A proline sat just past the end of a strand on the target, the C-terminal domain-containing protein of an AMP-dependent ligase from Thermalbibacter longus. Beside it ran a strip of mostly hydrophobic side chains, bordered by charged residues and a helix, and across this surface lay a nanobody. The structures were models, and every effect on binding described here came from computation, not experiment.

Target sequence: MGRVDDMFIVQGVNVFPSAVADVIASFKPRTTGEFQIRLPASGTRVDPPVPILVECGPQAGDLDELKRALQEAIRMKLIFRADVALVPQGELAPTGAMKRKVVVRADG

Starting nanobody: QVQLVESGGGLVQAGGSLRLSCAASGFTSSIEYTAWYRQAPGKEREWVAAIITIVGEPKYADSVKGRFTISRDNAKNTVYLQMNSLKPEDTAVYYCYVLVNRHYWGQGTQVTVSA

A model of the two together, with the target as the first chain:
């Protein structure tokens, strides 16, 4: 779910988390589609590269290649540089009572 | 050669503390995700704690929150698990796990907590 209050700006480009979600999902089943964008504590403007956690899927293959492919797809389609960190399947799914968050701010 | 070497396991009384270490060497790519897992006899291996390098924020299983602390020494390429207020339920073989270009597991170190 993409919310207007989750939008951020990278070097003049408006980025909605739903657009990031579409790119990540386009790599299924190499990814699970789960991801988190890690932003600073406050502010709409974000300096690249933007840290994005992406969950490996069951057919992830070569992870170095997957990381590079994800970063290139984001750069080409969304016009910003991301620093993709791949995490194991299940890492980003809610555990316990926690709601899933797509944008996570520092200290927040 | 890729190596993960765990140490610091042993026998301790309930309420005690242990510090586990995992020294990583031989990796050609950046280590992005480091975790500790544990496996008690007859049970499935379970996730305990993790660090995601680019954000540096630790995460913990509910069963260990407030008692265990994961940390990383980048200069030594070593990950630690500080285990306080140990309970008999924490008895398990503890495994270091690293995700880079593939999944890497250490050999495990035994932790035994006596009543």

Numbering is sequential along each chain, with no antibody scheme, and mutations always refer to the binder. The proline was the target's Pro88, and with neighbouring Val87 it met the binder's Tyr33 and Leu99. CDR2 covered the target's Pro51, Leu53 and Ala85, while the binder's Glu32, Glu57 and Lys59 formed salt bridges with the target's Lys67, Arg38 and Glu91, respectively. Each step mutated the best design so far, the incumbent, beginning with this one.

The first step, p.Tyr33Ser with p.Val100Thr, was predicted to reduce affinity. In CDR1, Tyr33 had lain against the target's Val87, Pro88 and Glu91 and hydrogen-bonded to that glutamate, whereas Val100 in CDR3 only grazed the target's Leu63. The variant could not be placed reliably, plausibly because serine is too short to replace the ring.

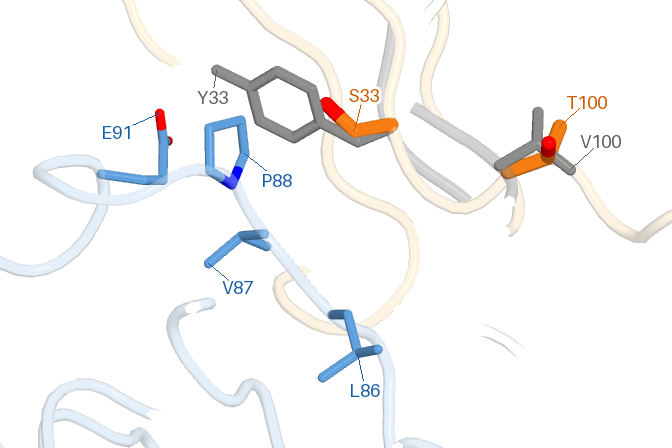
p.Tyr33Ser and p.Val100Thr, laid onto the earlier pose near target Val87, Pro88 and Glu91, with old side chains gray, new ones orange and target residues blue. Only one of the repeated predictions is pictured each time, with dashes for its possible hydrogen bonds; the discussion ignores those that don't recur across predictions.

In the p.Val55Gly and p.Val100Gly variant, the binder's computed hold was about unchanged. Val55 in CDR2 had rested on the target's Arg38; glycine scarcely reached it, and the binder's Glu57 lost its salt bridge there. Position 100 still just brushed the target's Leu63. Neither valine seemed essential, but without a gain the starting design stayed.

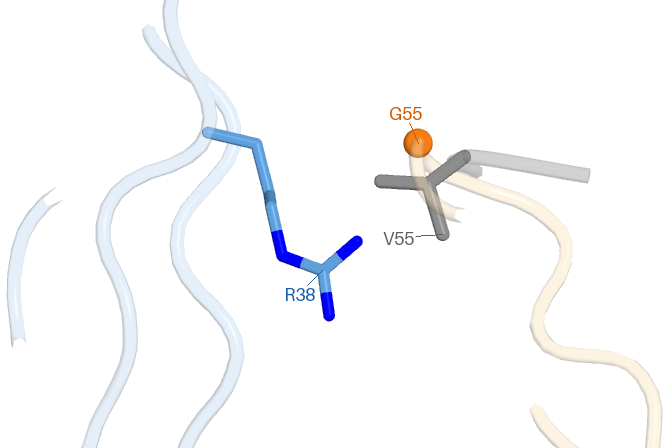
p.Val55Gly beside target Arg38.

With p.Glu32Asp and p.Leu99Ile in place, the binder was predicted to outbind the incumbent. The shorter acid kept the salt bridge to the target's Lys67 and added a hydrogen bond to the backbone of its Leu86. In CDR3, Ile99 stayed on the target's Val87 and Pro88 but traded Leu63 for Leu86, while the binder's Asn101 gained a backbone-to-backbone hydrogen bond with Leu63. The pair probably allowed a closer fit, and both were carried forward.

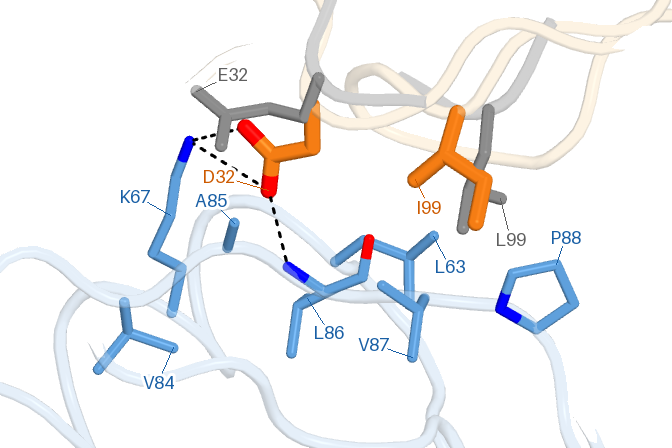
p.Glu32Asp and p.Leu99Ile among target Leu63, Lys67, Leu86, Val87 and Pro88.

For p.Asp32Asn with p.Ile54Leu, the computed outcome was positive for binding. Asn32 replaced the salt bridge to the target's Lys67 with a hydrogen bond, kept the bond to the Leu86 backbone and now leaned on that leucine. An amide can both donate and accept, which may suit a spot between a lysine and exposed backbone. Leu54 in CDR2 retained the target's Pro51, Asp83 and Ala85 but left Leu53. Their shares could not be separated, and this variant became the incumbent.

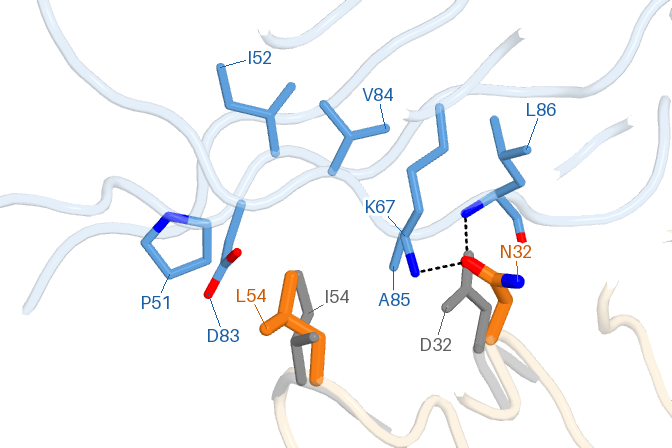
p.Ile54Leu and p.Asp32Asn with target Pro51, Lys67, Asp83, Ala85 and Leu86.

Next came p.Ser30Val with p.Leu54Glu, and the predicted binding was far weaker, with no dependable arrangement of the complex. Ser30 in CDR1 had been only marginally in reach of the target's Lys67. Glutamate at 54 was the likelier problem, since it would bring negative charge beside the target's Asp83 and onto nonpolar Pro51 and Ala85.

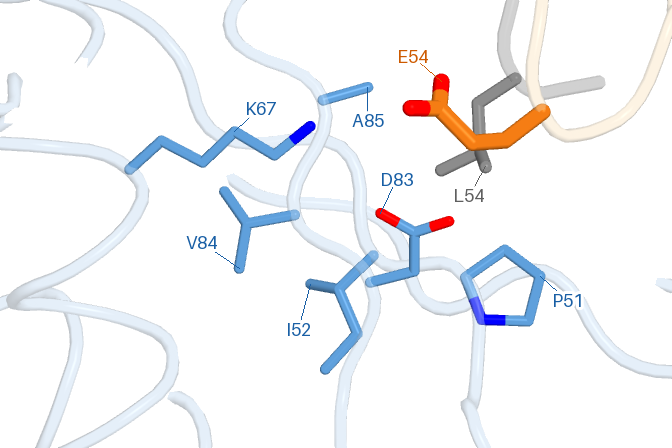
p.Leu54Glu near target Pro51, Asp83 and Ala85.

There was reason to expect that p.Asn32Tyr with p.Tyr33Trp would make binding much weaker. The modelling found no convincing orientation. Asn32 had fitted between the target's Lys67 and Leu86, and Tyr33 against its Val87, Pro88 and Glu91, so enlarging both may have crowded CDR1 off the surface.

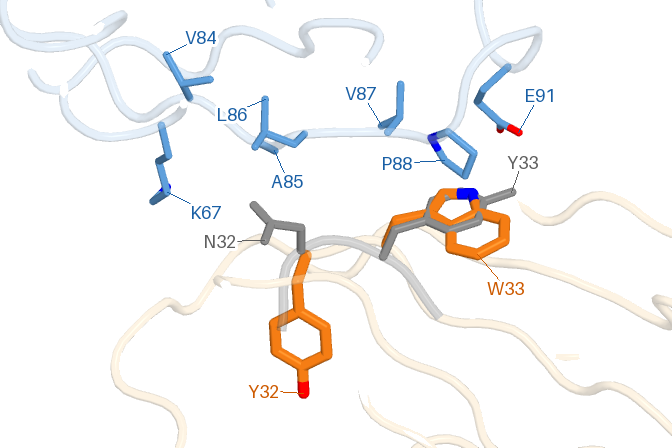
p.Tyr33Trp and p.Asn32Tyr facing target Lys67, Leu86, Val87, Pro88 and Glu91.

The pair p.Asn32Leu and p.Val100Pro was predicted to reduce affinity sharply, and its placement was uncertain. Leucine is close to asparagine in size, but its side chain cannot hydrogen-bond to the target's Lys67 or Leu86 backbone. Val100 had only skimmed the target's Leu63 and Asp64, though proline could have distorted CDR3.

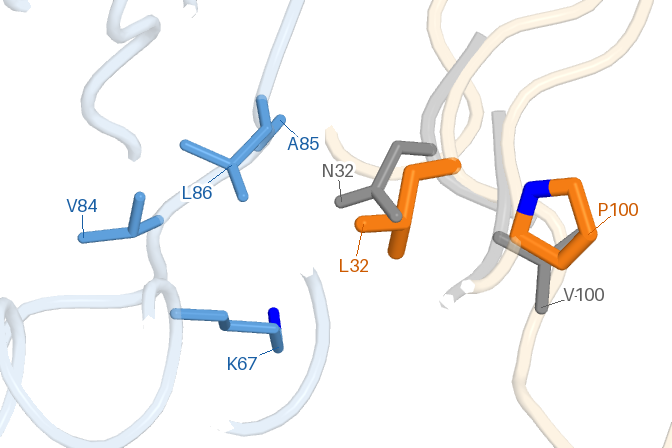
p.Asn32Leu and p.Val100Pro, with target Lys67, Ala85 and Leu86.

In the p.Ser29Asn and p.Tyr33Asn variant, the modelled hold was far weaker. Ser29 in CDR1 had hydrogen-bonded to Asp64 on the target's helix. No trustworthy complex emerged, but asparagine might have fitted that bond poorly, and at 33 it would offer little cover for the target's Val87 and Pro88.

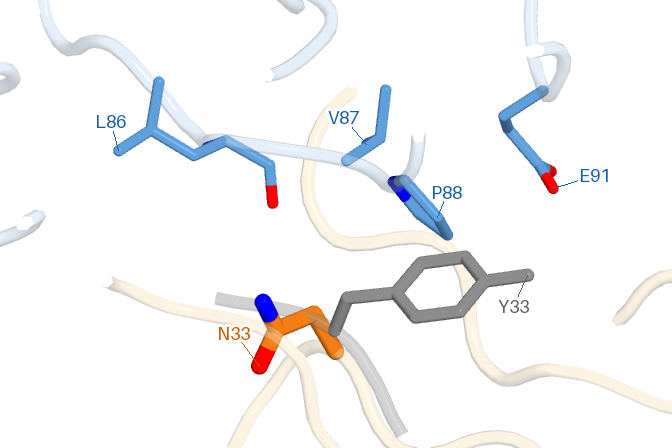
p.Tyr33Asn, laid onto the earlier pose beside target Val87, Pro88 and Glu91.

With p.Asn101Arg and p.His103Tyr in CDR3, the binder was predicted to underperform the incumbent badly. Asn101 had bonded to the backbone of the target's Leu63 and rested on Asp64, with His103 also against Leu63. Arginine might seem a natural partner for that aspartate, yet the variant had no well-defined binding mode. Perhaps two larger side chains kept the loop from the helix.

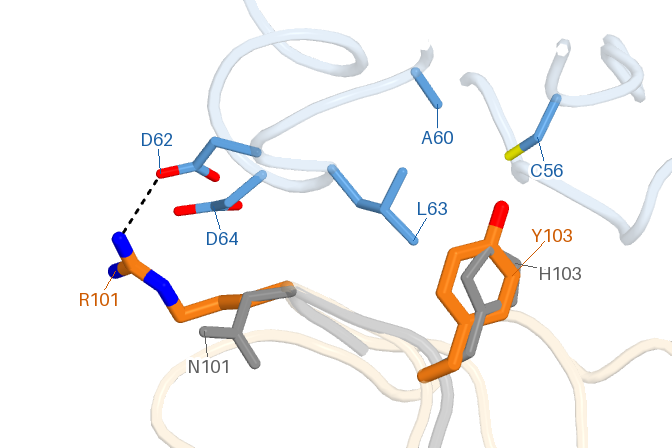
p.Asn101Arg and p.His103Tyr near target Cys56, Asp62, Leu63 and Asp64.

For p.Tyr97Arg with p.Ile99Asp, the computed outcome was strongly negative. Tyr97 had lain on the target's Pro88 and Ile99 on its Leu86, Val87 and Pro88. Both replacements only grazed the proline, with Asp99 also brushing Leu63. The binder's Tyr33 came off Val87 and its His103 off Leu63, although Val55 reached the target's Leu53. Charged groups are costly to strip of water, which probably made them poor partners for this hydrophobic patch.

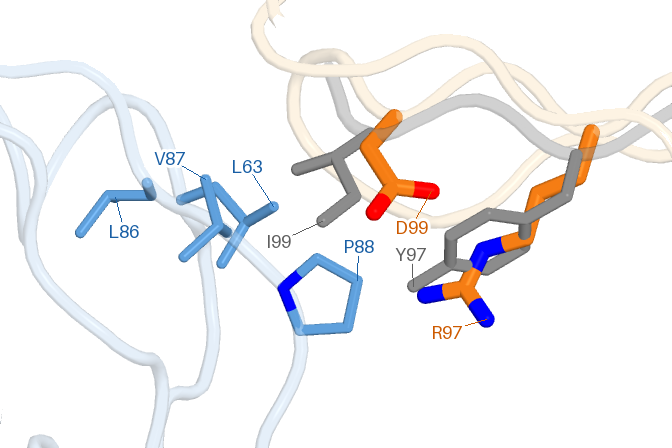
p.Ile99Asp and p.Tyr97Arg over target Leu63, Leu86, Val87 and Pro88.

Another step combined p.Ser29Asn with p.Tyr33Leu, and the prediction was for much weaker binding, without a credible placement. Leucine kept position 33 hydrophobic but lacked the flat ring and the hydroxyl that had met the target's Pro88 and Glu91. Because the serine bonded to the target's Asp64 was again replaced, the loss could not be assigned to position 33 alone.

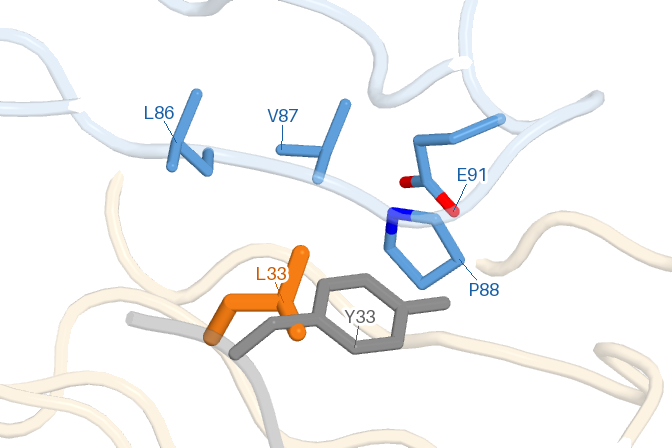
p.Tyr33Leu beside target Val87, Pro88 and Glu91.

The models suggested that p.Leu54His with p.Val100Ala would make binding far weaker. His54 gained hydrogen bonds to the target's Asp83 and the backbone of Val84 and stayed on Ala85, but lost Pro51. Ala100 remained as peripheral as valine. Since an earlier pair had tolerated glycine at 100, histidine was the stronger suspect: its polar bonds apparently did not repay the lost hydrophobic packing.

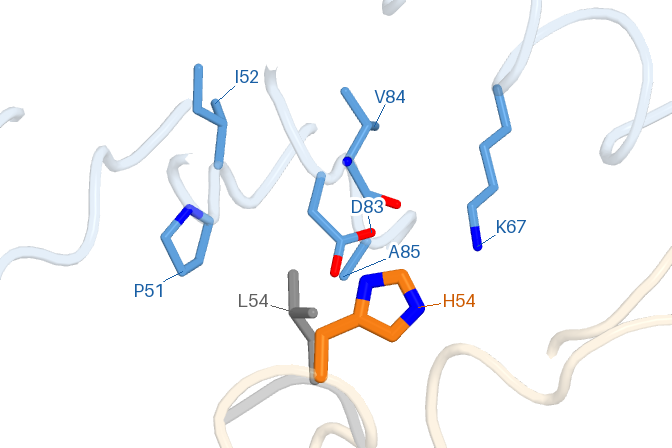
p.Leu54His among target Pro51, Asp83, Val84 and Ala85.

The CDR2 mutations p.Thr53Val and p.Gly56Asp were predicted to enhance affinity. Neither position touched the target consistently, before or after, so contacts did not explain the result. An effect on the loop's conformation was possible but unproven. Both mutations joined the incumbent.

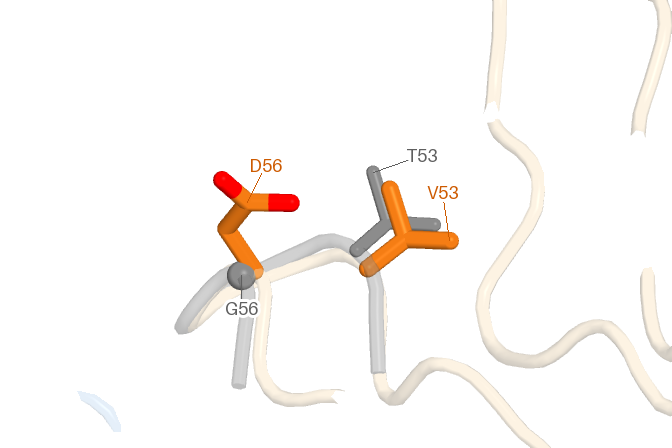
p.Thr53Val and p.Gly56Asp, with no target residue close enough to draw.

In the p.Ser30His and p.Asn101Leu variant, the expected hold was much weaker. Leu101 preserved the backbone bond to the target's Leu63 and the contact with Asp64, while His30 lost serine's slight touch on Lys67. The larger changes were nearby in CDR1, where Ser29 lost its hydrogen bond to the target's Asp64, and Asn32 lost those to Lys67 and Leu86. Either mutation might have displaced that loop.

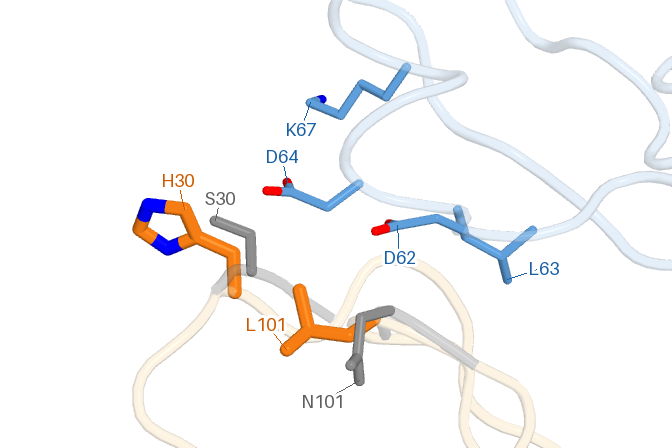
p.Asn101Leu and p.Ser30His near target Leu63, Asp64 and Lys67.

With p.Tyr33Phe and p.Val55Thr in place, the binder was predicted to fall far short of the incumbent. Phenylalanine still covered the target's Val87, Pro88 and Glu91 but could not hydrogen-bond to the glutamate, and the binder's Lys59 stopped packing against it too. Thr55 hardly reached the target's Arg38. Loosening that contact had been tolerated earlier, which pointed to the missing tyrosine hydroxyl without isolating it.

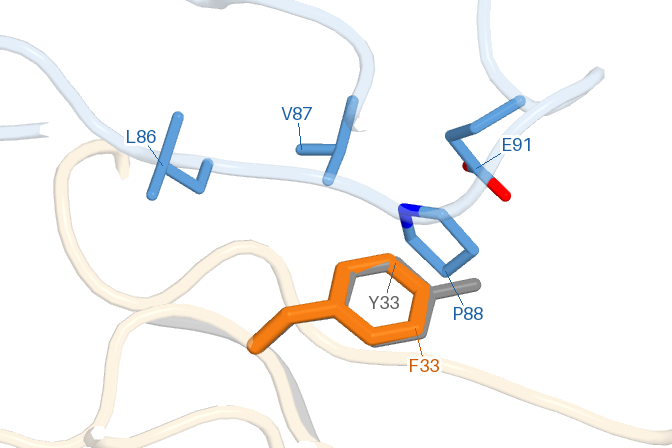
p.Tyr33Phe against target Val87, Pro88 and Glu91.

For p.Ile52Thr with p.Glu57Asp, both in CDR2, the computed outcome was negative. Ile52 had spanned the target's Leu53 and Val87, but threonine reached only Leu53. Asp57 kept the salt bridge to the target's Arg38. Elsewhere the binder's Leu54 gained the target's Val84, while Lys59 lost its packing on Glu91 and His103 its packing on the target's Cys56. Reduced cover of Val87 seemed the simplest explanation.

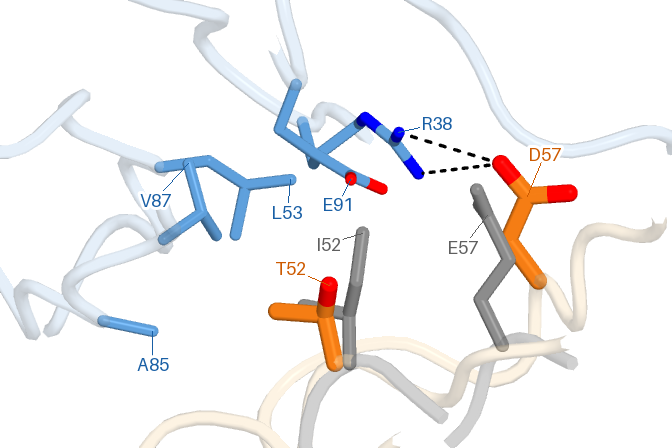
p.Ile52Thr and p.Glu57Asp with target Arg38, Leu53, Val87 and Glu91.

Then came p.Tyr33Arg with p.Ile52Asn, for which modelled binding was greatly weakened and the orientation unresolved. Arginine could in principle pair with the target's Glu91. However, Tyr33 and Ile52 had both covered the target's Val87, and two polar replacements probably left it without enough nonpolar contact.

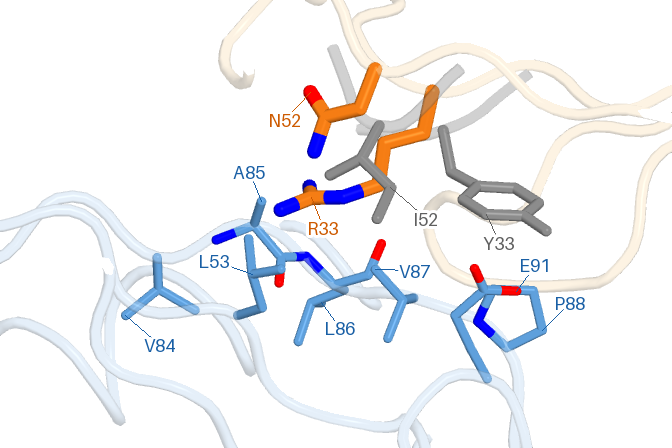
p.Tyr33Arg and p.Ile52Asn, laid onto the earlier pose near target Leu53, Val87, Pro88 and Glu91.

There were computational grounds to expect that p.Tyr33His with p.Ile52Met would make binding much weaker. His33 touched the target's Pro88 and Glu91 without the hydrogen bond, and Met52 lay on its Leu53 and Glu91. Both had left Val87, a likely cause of the loss. The binder's Leu54 picked up the target's Leu53, but Asn32 lost its bond to Lys67 and Lys59 its packing on Glu91.

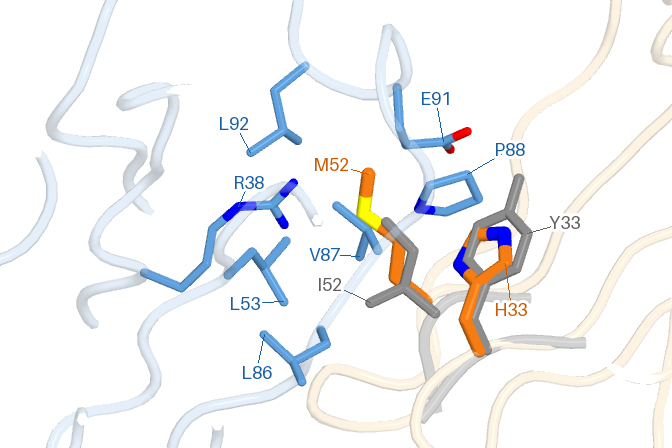
p.Tyr33His and p.Ile52Met around target Leu53, Val87, Pro88 and Glu91.

The pair p.Leu54Pro and p.Arg102Ser was predicted to reduce affinity severely. Of leucine's partners on the target, proline kept Ala85 and lost Pro51 and Asp83. Position 102 in CDR3 only skirted the target's Leu63 with either residue. Proline's short reach and constrained backbone therefore seemed the more probable cause.

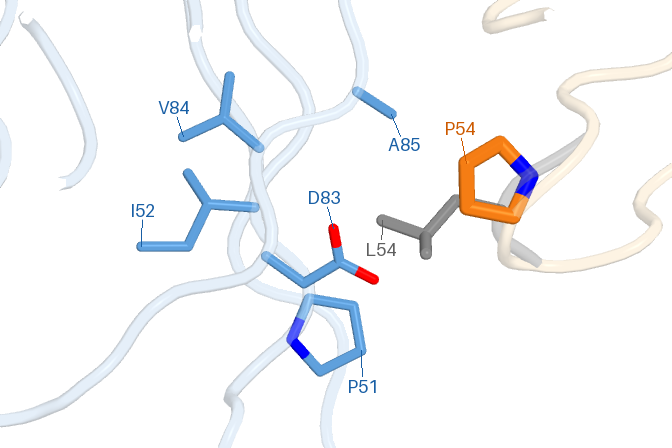
p.Leu54Pro near target Pro51, Asp83 and Ala85.

The best design overall carried p.Glu32Asn, p.Thr53Val, p.Ile54Leu, p.Gly56Asp and p.Leu99Ile. It was predicted to bind far better than the starting nanobody, with a confidently modelled interface.

Final nanobody: QVQLVESGGGLVQAGGSLRLSCAASGFTSSINYTAWYRQAPGKEREWVAAIIVLVDEPKYADSVKGRFTISRDNAKNTVYLQMNSLKPEDTAVYYCYVIVNRHYWGQGTQVTVSA

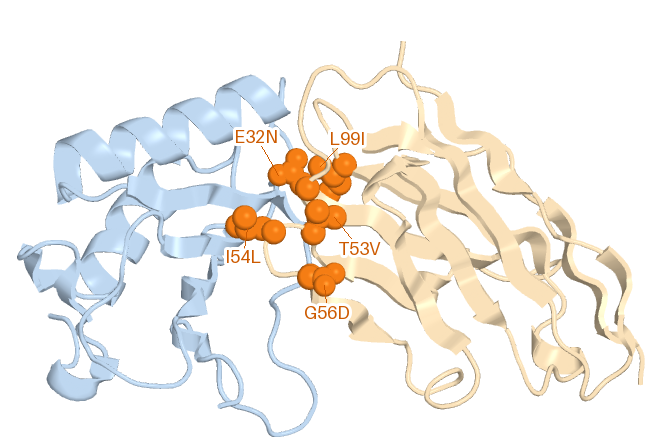
The whole final complex, with the target pale blue, the binder pale orange and side chains that differ from the start as orange spheres.

Because mutations came in pairs, the preferences at single positions remained inferences. Above all, the predictions favored nonpolar cover for the target's Val87 and Pro88, supplied by the binder's Tyr33, Ile52, Tyr97 and Ile99. Tyrosine at 33 offered both a ring and a hydroxyl for the target's Glu91, which also paired with the binder's Lys59; every variant that replaced this tyrosine fared worse. At 54, an aliphatic side chain such as leucine suited the target's Pro51 and Ala85.

Toward the helix, the predictions favored compact polar residues on the binder: Asn32 for the target's Lys67 and Leu86 backbone, and Ser29 for its Asp64, with Asn101 and His103 holding CDR3 against Leu63. Valine at 53 and aspartate at 56 were favored together despite making no steady contact, while the binder's Val55, Val100 and salt bridge to the target's Arg38 looked less important. The changes to avoid, on these predictions, were charged or small polar residues over the hydrophobic patch, glutamate, histidine or proline at 54, bulky or nonpolar residues at 32, and larger side chains where the loops approached the helix.